User: The target is a DUF2240 family protein from Candidatus Methanollivieraceae.

Target sequence: MDELKKIIAKVFLRKRRQITRSEFIFALSYDLRWFSKKEAEKIFEVSVRENLLEDKEGVLRTKFDFYRVDLPHDFKPEPDFDFKSKSKEEKSLDVILKRIMKEKKIDEKEAMAEINKTQEDFQGLISMEVSALLVARDMGVDIDDVLERYHKELVEKRLKSI

Starting binder: MSEEEKKEALLKKFRKALRYLKAYRENGSIDRSEYLIYLFMFMEMEDYFSDSLTEEEIEEVEDIIEELIQ

In silico complex, binder last:
């Protein structure tokens, strides 16, 4: 989060206060050369999702005061910067896993074995999270809140990519 | 199992998911939790089967996905 704010602030301080999505992506990939074009697109998506940017009819604004970000002159993002929403994916799987463990009174190794087996039954074509949802459903574990959250995220992602 | 047998078994699961999604929209015949799980499976597997489906099946898949994500 803090590093993402610095990345955004660097772009807005270099260019102008009102920039487009294309200008944001170009700044990260061509001007600064910090990220590939695909990585910059993902950073944009994460920034909007985390409520740090708003996109109003193609014009971007920060939802924080980028002049107040402590941005070192030589700031550069870490080479292993995680611009994906890993915390969201990890949270969802972790939530499902812990519910299975609690409801069925099995340890993590046993729960992961069922999830891995389910994913192998689909020959790796479904994600670990969807495999965990299937296992939880089959075991009668309540996951309705996780299902609704995942649906909302899926809809948002699909509208952006198509 | 051979690779062909594995793909055929998965295609059967995929088509079952397609039928459940259609049934949910037409009459609400399965509960929402079942609908959502089948939707997620369906969307993760569709690219793998795109060359195994008829043109009519591809159009059905695309229509269902567009309608269901709205």
């Amino acid at each position: 989060m803090d590093e993402l704010k610095k990345i955004i602030a660097k772009v807005f301080l270099r260019k102008r206060r009102q920039i487009t999505r294309s200008e944001f992506i170009f700044a990260l990939s061509y001007d600064l050369r910090w990220f590939s074009k695909k990585e910059a697109e993902k950073i944009f998506e994460v920034s909007v999702r985390e409520n740090l940017l708003e996109d109003k009819e193609g014009v971007l604004r920060t939802k924080f005061d980028f002049y107040r970000v402590d941005l070192p002159h030589d700031f550069k993002p870490e080479p292993d910067f995680d611009f994906k929403s890993k915390s969201k994916e990890e949270k969802s799987l972790d939530v499902i896993l812990k519910r299975i463990m609690k409801e069925k009174k099995i340890d993590e190794k046993e729960a992961m074995a069922e999830i891995n087996k389910t994913q192998e039954d689909f020959q790796g074509l479904i994600s670990m999270e969807v495999s965990a949802l299937l296992v939880a459903r089959d075991m009668g574990v309540d996951i309705d809140d996780v299902l609704e959250r995942y649906h909302k995220e899926l809809v948002e992602k699909r509208l952006k990519s198509i | 199992m051979s690779e062909e047998e594995k793909k055929e078994a998965l295609l059967k699961k995929f088509r079952k998911a397609l039928r459940y999604l259609k049934a949910y929209r037409e009459n609400g015949s399965i509960d929402r939790s079942e609908y959502l799980i089948y939707l997620f499976m369906f969307m993760e597997m569709e690219d793998y089967f795109s060359d195994s489906l008829t043109e009519e099946e591809i159009e059905e898949v695309e229509d269902i996905i567009e309608e269901l994500i709205q």

Advisor: All structures and binding outcomes here are computational predictions, not measurements.

User: The binder's E46 only grazes the target's R158. Would I regret ordering E46S?

Advisor: Not really; predicted binding is about the same. S46 makes no lasting target contact, so the glutamate seems dispensable. The starting binder remains the baseline.

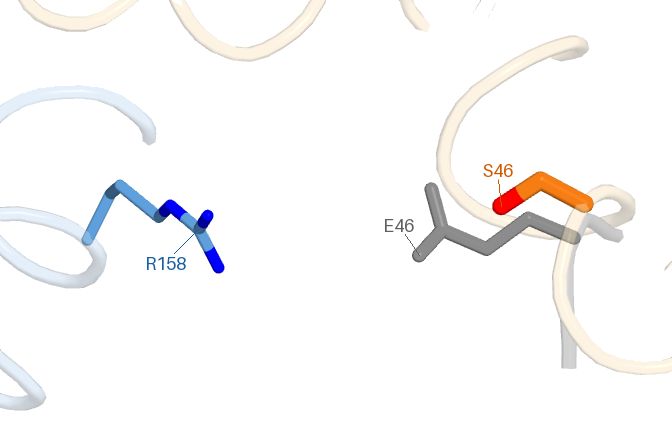
E46S near the target's R158, with the old side chain gray, the new one orange and target residues blue. The close-ups each come from a single predicted structure, whose polar contacts are dashed; the text goes by what most predictions agree on, which may be fewer bonds.

User: E34 just brushes the target's R137. Does E34D bind more firmly than the baseline?

Advisor: No, about as firmly in the model. The shorter D34 forms a salt bridge with R137, perhaps too exposed to water to add much. The baseline stays.

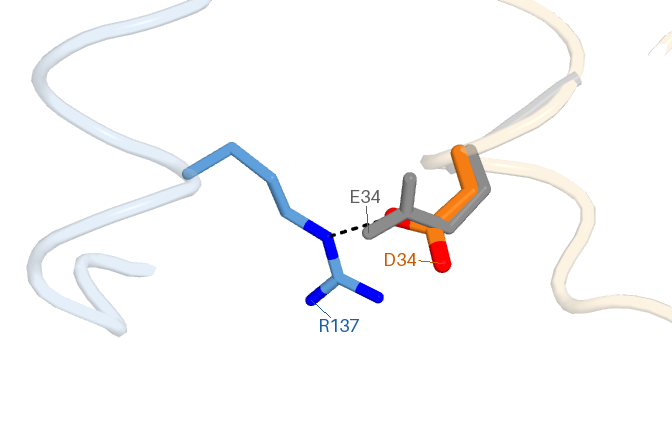
E34D beside the target's R137.

User: R32 forms a salt bridge with the target's E148, and F40 nestles among its V130, L133, L147, Y150, H151 and L154. What does R32M with F40Y do to binding?

Advisor: Decline, as predicted. M32 loses the bridge. Y40 hydrogen-bonds to H151 and the L147 and H151 backbone, but leaves V130 and L133. The lost charge pair or a hydroxyl in a greasy pocket could be responsible, and neither edit is kept.

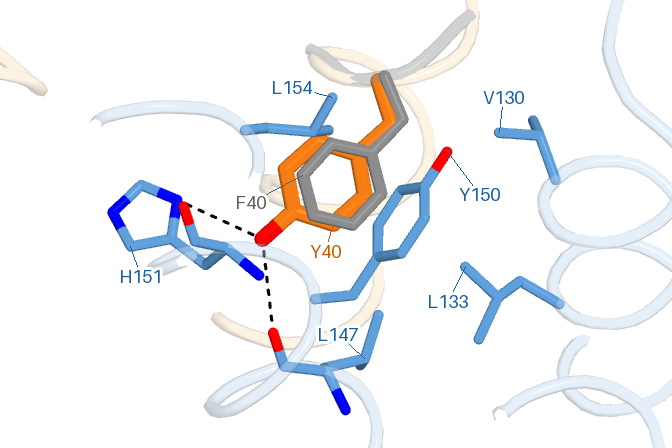
F40Y among the target's V130, L133, L147, Y150, H151 and L154.

User: L36, in the binder's second helix, rests against the target's L147 and H151. Does L36P weaken the hold?

Advisor: Yes, the predicted hold is much weaker, with no reliable bound arrangement. Proline lacks a backbone NH and probably distorts this contact-rich helix. L36 stays.

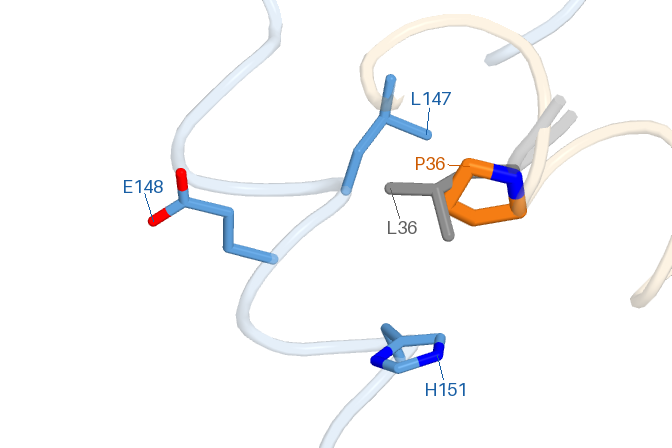
L36P near the target's L147, E148 and H151.

User: S33 hydrogen-bonds to the target's D144. With S33E, is there a gain, a loss or no real change?

Advisor: No real change is predicted. E33 brings negative charge close to D144 but also leans on L147, so repulsion and packing may offset each other. The baseline keeps serine.

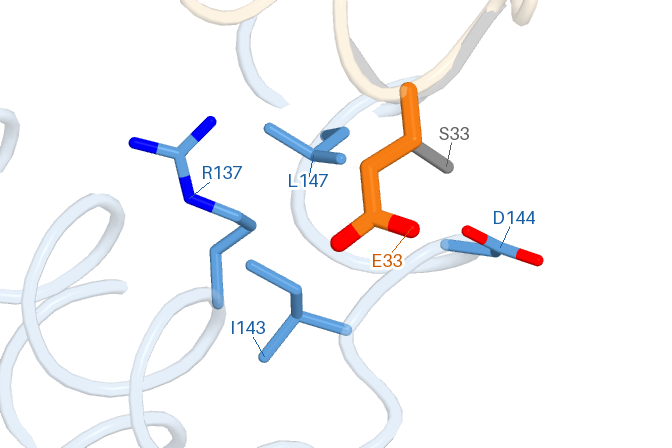
E33 replacing serine near the target's R137, I143, D144 and L147.

User: L39 lightly touches the target's H151, while E66, in the third helix, has no stable contact. Would I regret L39M with E66Q?

Advisor: Not really; expected binding barely moves. Neither new residue engages the target steadily, which suggests both positions are peripheral. The pair isn't adopted.

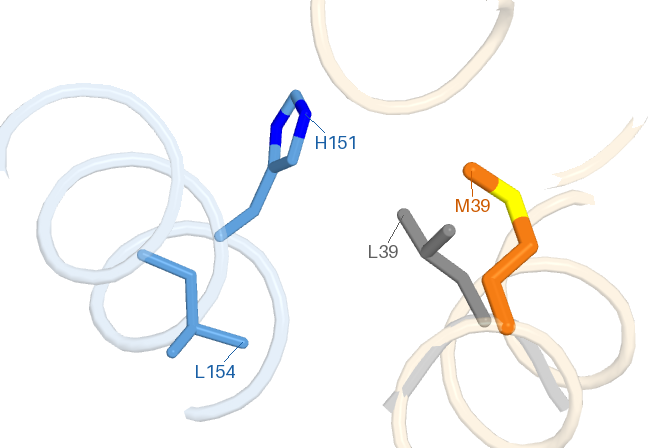
L39M near the target's H151 and L154.

User: F40 fills the target pocket running from V130 to L154. Is binding firmer with F40M?

Advisor: No, it is predicted to be about equal. M40 keeps V130, L147 and Y150 while giving up L133, H151 and L154. A flexible nonpolar chain apparently substitutes for the ring, though F40 stays.

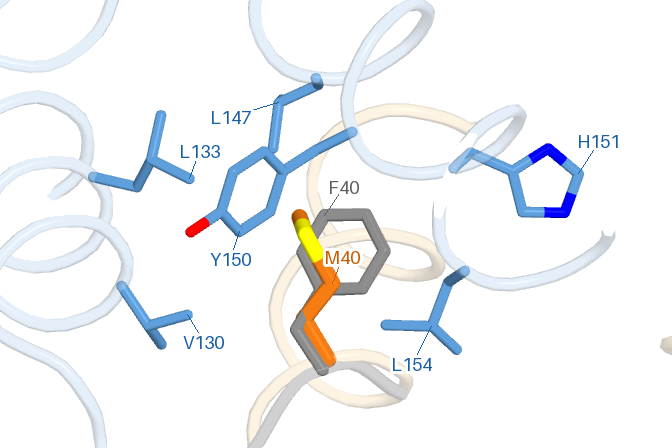
F40M among the target's V130, L133, L147, Y150, H151 and L154.

User: L10, in the first helix, lies against the target's F122 and Q123. What is the verdict on L10Y?

Advisor: Decline, in the model. Y10 hydrogen-bonds to Q123 and reaches L125 but leaves F122, and the binder's K6 stops packing against Q123. The bulky ring probably fits less snugly, so leucine stays.

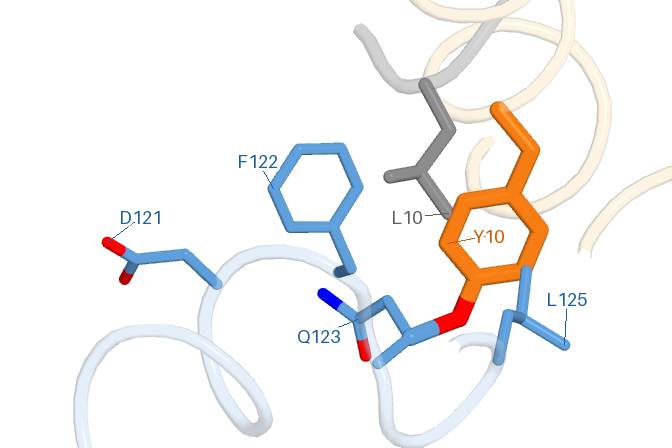
L10Y beside the target's D121, F122, Q123 and L125.

User: E44 contacts the target's I126, S127 and V130, hydrogen-bonding to both the side chain and backbone of S127. Does E44L reduce the hold?

Advisor: Yes, sharply in the prediction, and no convincing complex emerges. Leucine cannot accept hydrogen bonds, so it likely leaves this target loop without a polar partner. The edit is dropped.

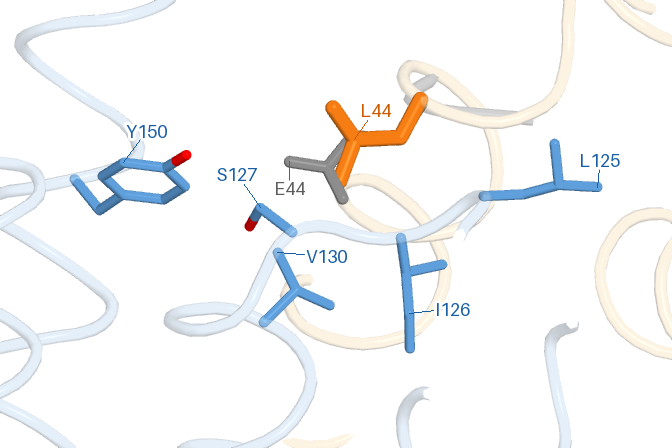
E44L near the target's L125, I126, S127, V130 and Y150.

User: F49, in the second helix, has no steady target contact. Gain, loss or no change for F49M?

Advisor: A predicted gain. M49 has no steady contact either, so the contacts don't explain it. This variant becomes the baseline.

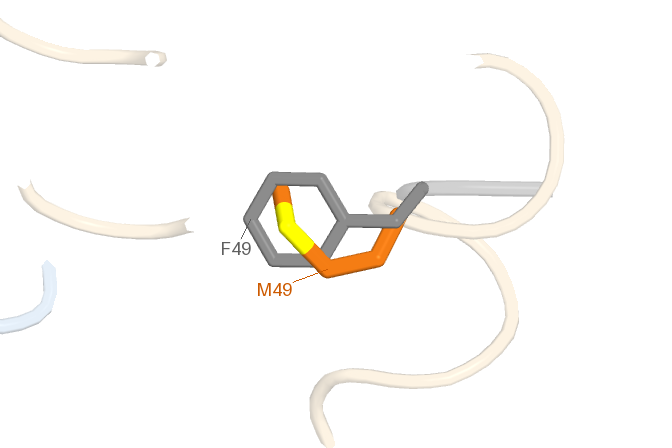
F49M, with no target residue close enough to draw.

User: L10 now touches the target's F122, Q123 and L125, and F40 still occupies its pocket. Would I regret L10E with F40R?

Advisor: Probably; predicted binding is far worse, with no dependable docking. Both edits put charge against largely nonpolar surfaces, where shedding water is likely costly, but their effects can't be separated. Both are discarded.

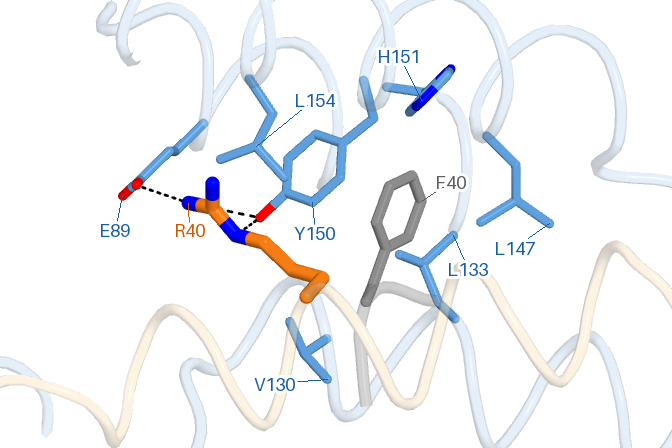
F40R with the target's E89, V130, L133, L147, Y150, H151 and L154.

User: I69, near the binder's C-terminus, leans on the target's R158. Does I69E bind more firmly than the baseline?

Advisor: Yes, more firmly by prediction. E69 forms a salt bridge with R158 and touches I162. The binder's E46 loses the bridge it has with R158 in the baseline, while M41 gains contact with the target's L134. Position 69 may be the better place for the arginine's acidic partner. I69E joins F49M in the baseline.

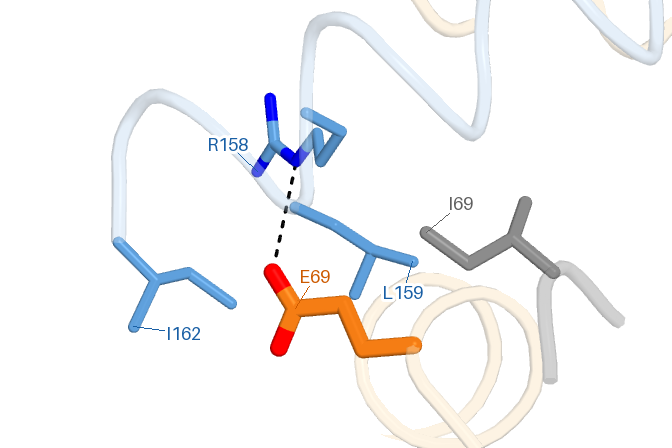
I69E near the target's R158, L159 and I162, with the old binder laid onto the new pose.

User: S33 hydrogen-bonds to the target's D144, and E44 to its S127. What follows from S33V with E44L?

Advisor: Decline, and a large one in the model, which finds no trustworthy pose. Both side chains lose their ability to hydrogen-bond. E44L alone has a similar effect on an earlier baseline, so this says little about valine. Neither is retained.

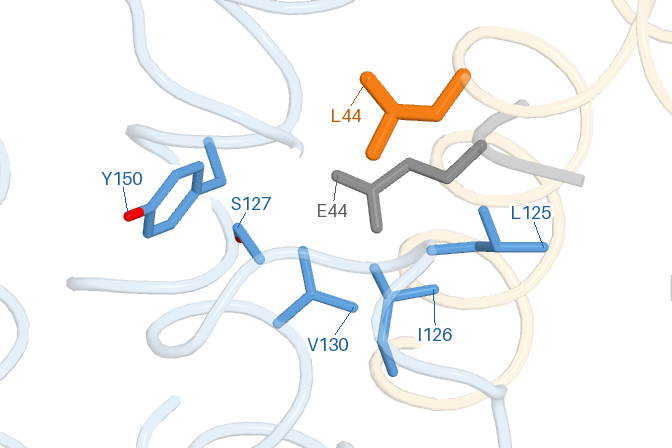
E44L beside the target's L125, I126, S127, V130 and Y150.

User: M41 touches the target's F122 and L134, while E44 meets its I126, S127 and V130. Does M41I with E44D loosen the hold?

Advisor: No, the predicted hold becomes firmer. I41 keeps only F122, and D44 keeps I126 and the hydrogen bond to the S127 backbone. The binder's K6 gains a backbone hydrogen bond to the target's Q123, and K13 reaches its D121. Shorter side chains may let the first helix settle closer, though neither edit can take the credit alone. Both enter the baseline.

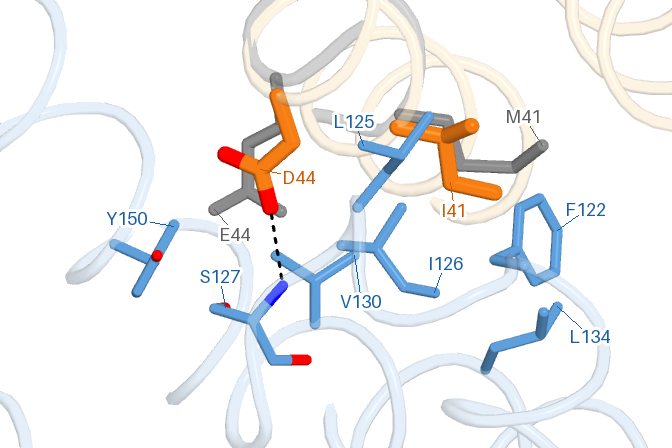
M41I and E44D with the target's F122, L125, I126, S127, V130, L134 and Y150.

User: G28 sits in a binder loop, with no lasting target contact. Gain, loss or no change for G28K?

Advisor: No real change is expected. K28 doesn't engage the target either, and losing K6's backbone hydrogen bond to the target's Q123 has little apparent cost. Glycine stays.

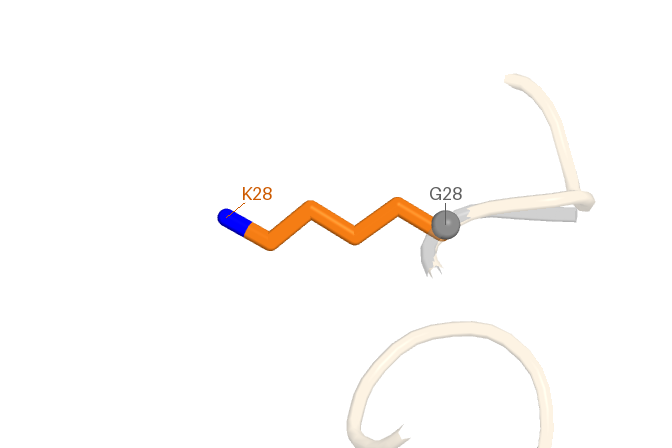
G28K, with the old binder laid onto the new pose and no target residue close enough to draw.

User: I37 sits against the target's L134, R137 and L147, and L68 skims its H151, L154 and V155. Would I regret I37L with L68S?

Advisor: Probably; computed binding is far worse. L37 trades L147 for L133, S68 makes a backbone hydrogen bond with H151, and the binder's K13 loses the target's D121. A poorer fit at 37 or lost nonpolar bulk at 68 could explain it. The baseline stands.

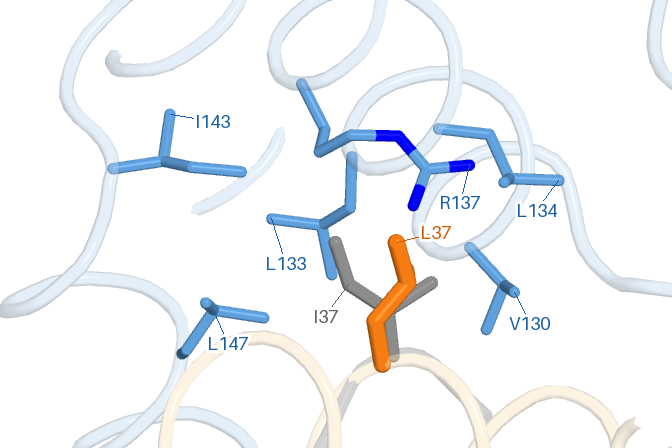
I37L among the target's V130, L133, L134, R137, I143 and L147.

User: V61, in the third helix, has no regular target contact. Is binding firmer with V61I?

Advisor: No, it is predicted to be less firm. I61 also stays off the target, so the contacts offer no explanation. Valine is kept.

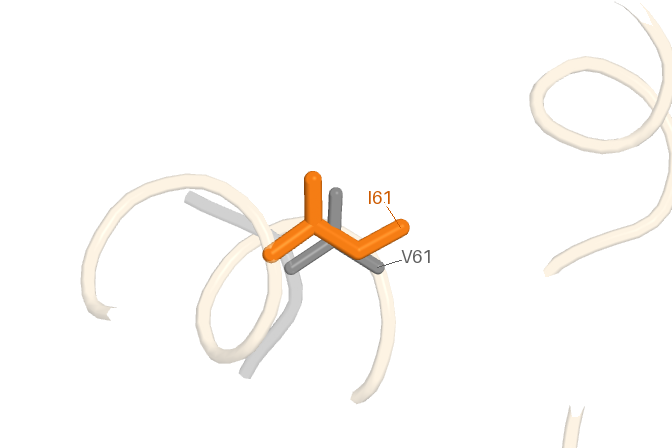
V61I, with no target residue near enough to draw.

User: Which design is best overall, and what does this target want?

Advisor: The best carries M41I, E44D, F49M and I69E, and is predicted to bind far better than the start, with a confidently modelled interface.

Final binder: MSEEEKKEALLKKFRKALRYLKAYRENGSIDRSEYLIYLFIFMDMEDYMSDSLTEEEIEEVEDIIEELEQ

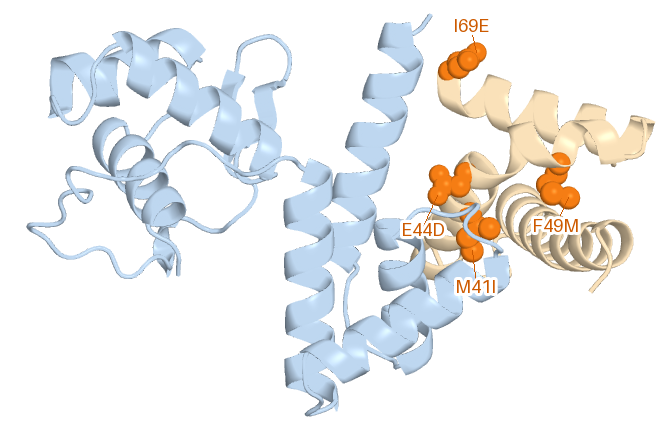
The final complex, with the target pale blue, the binder pale orange and side chains that differ from the start as orange spheres.

The predictions favor an unbroken second helix presenting nonpolar side chains. Phenylalanine or methionine at 40 fills the pocket around the target's V130, L147 and Y150, flanked by the binder's L36, I37 and M43. The binder's L10, I41, M45 and Y48 cover the target's stretch from F122 to I126.

They also favor acids at 44, accepting a hydrogen bond from the target's S127 backbone, and at 69, pairing with its R158. The binder's R32 and E34 pair with the target's E148 and R137, though their individual worth is uncertain. Away from the target, methionine at 49 and valine at 61 are preferred.

The predictions argue against proline at 36, leucine at 44, tyrosine at 10 and isoleucine at 61. They also disfavor charging 10 and 40 together, R32M with F40Y, and I37L with L68S.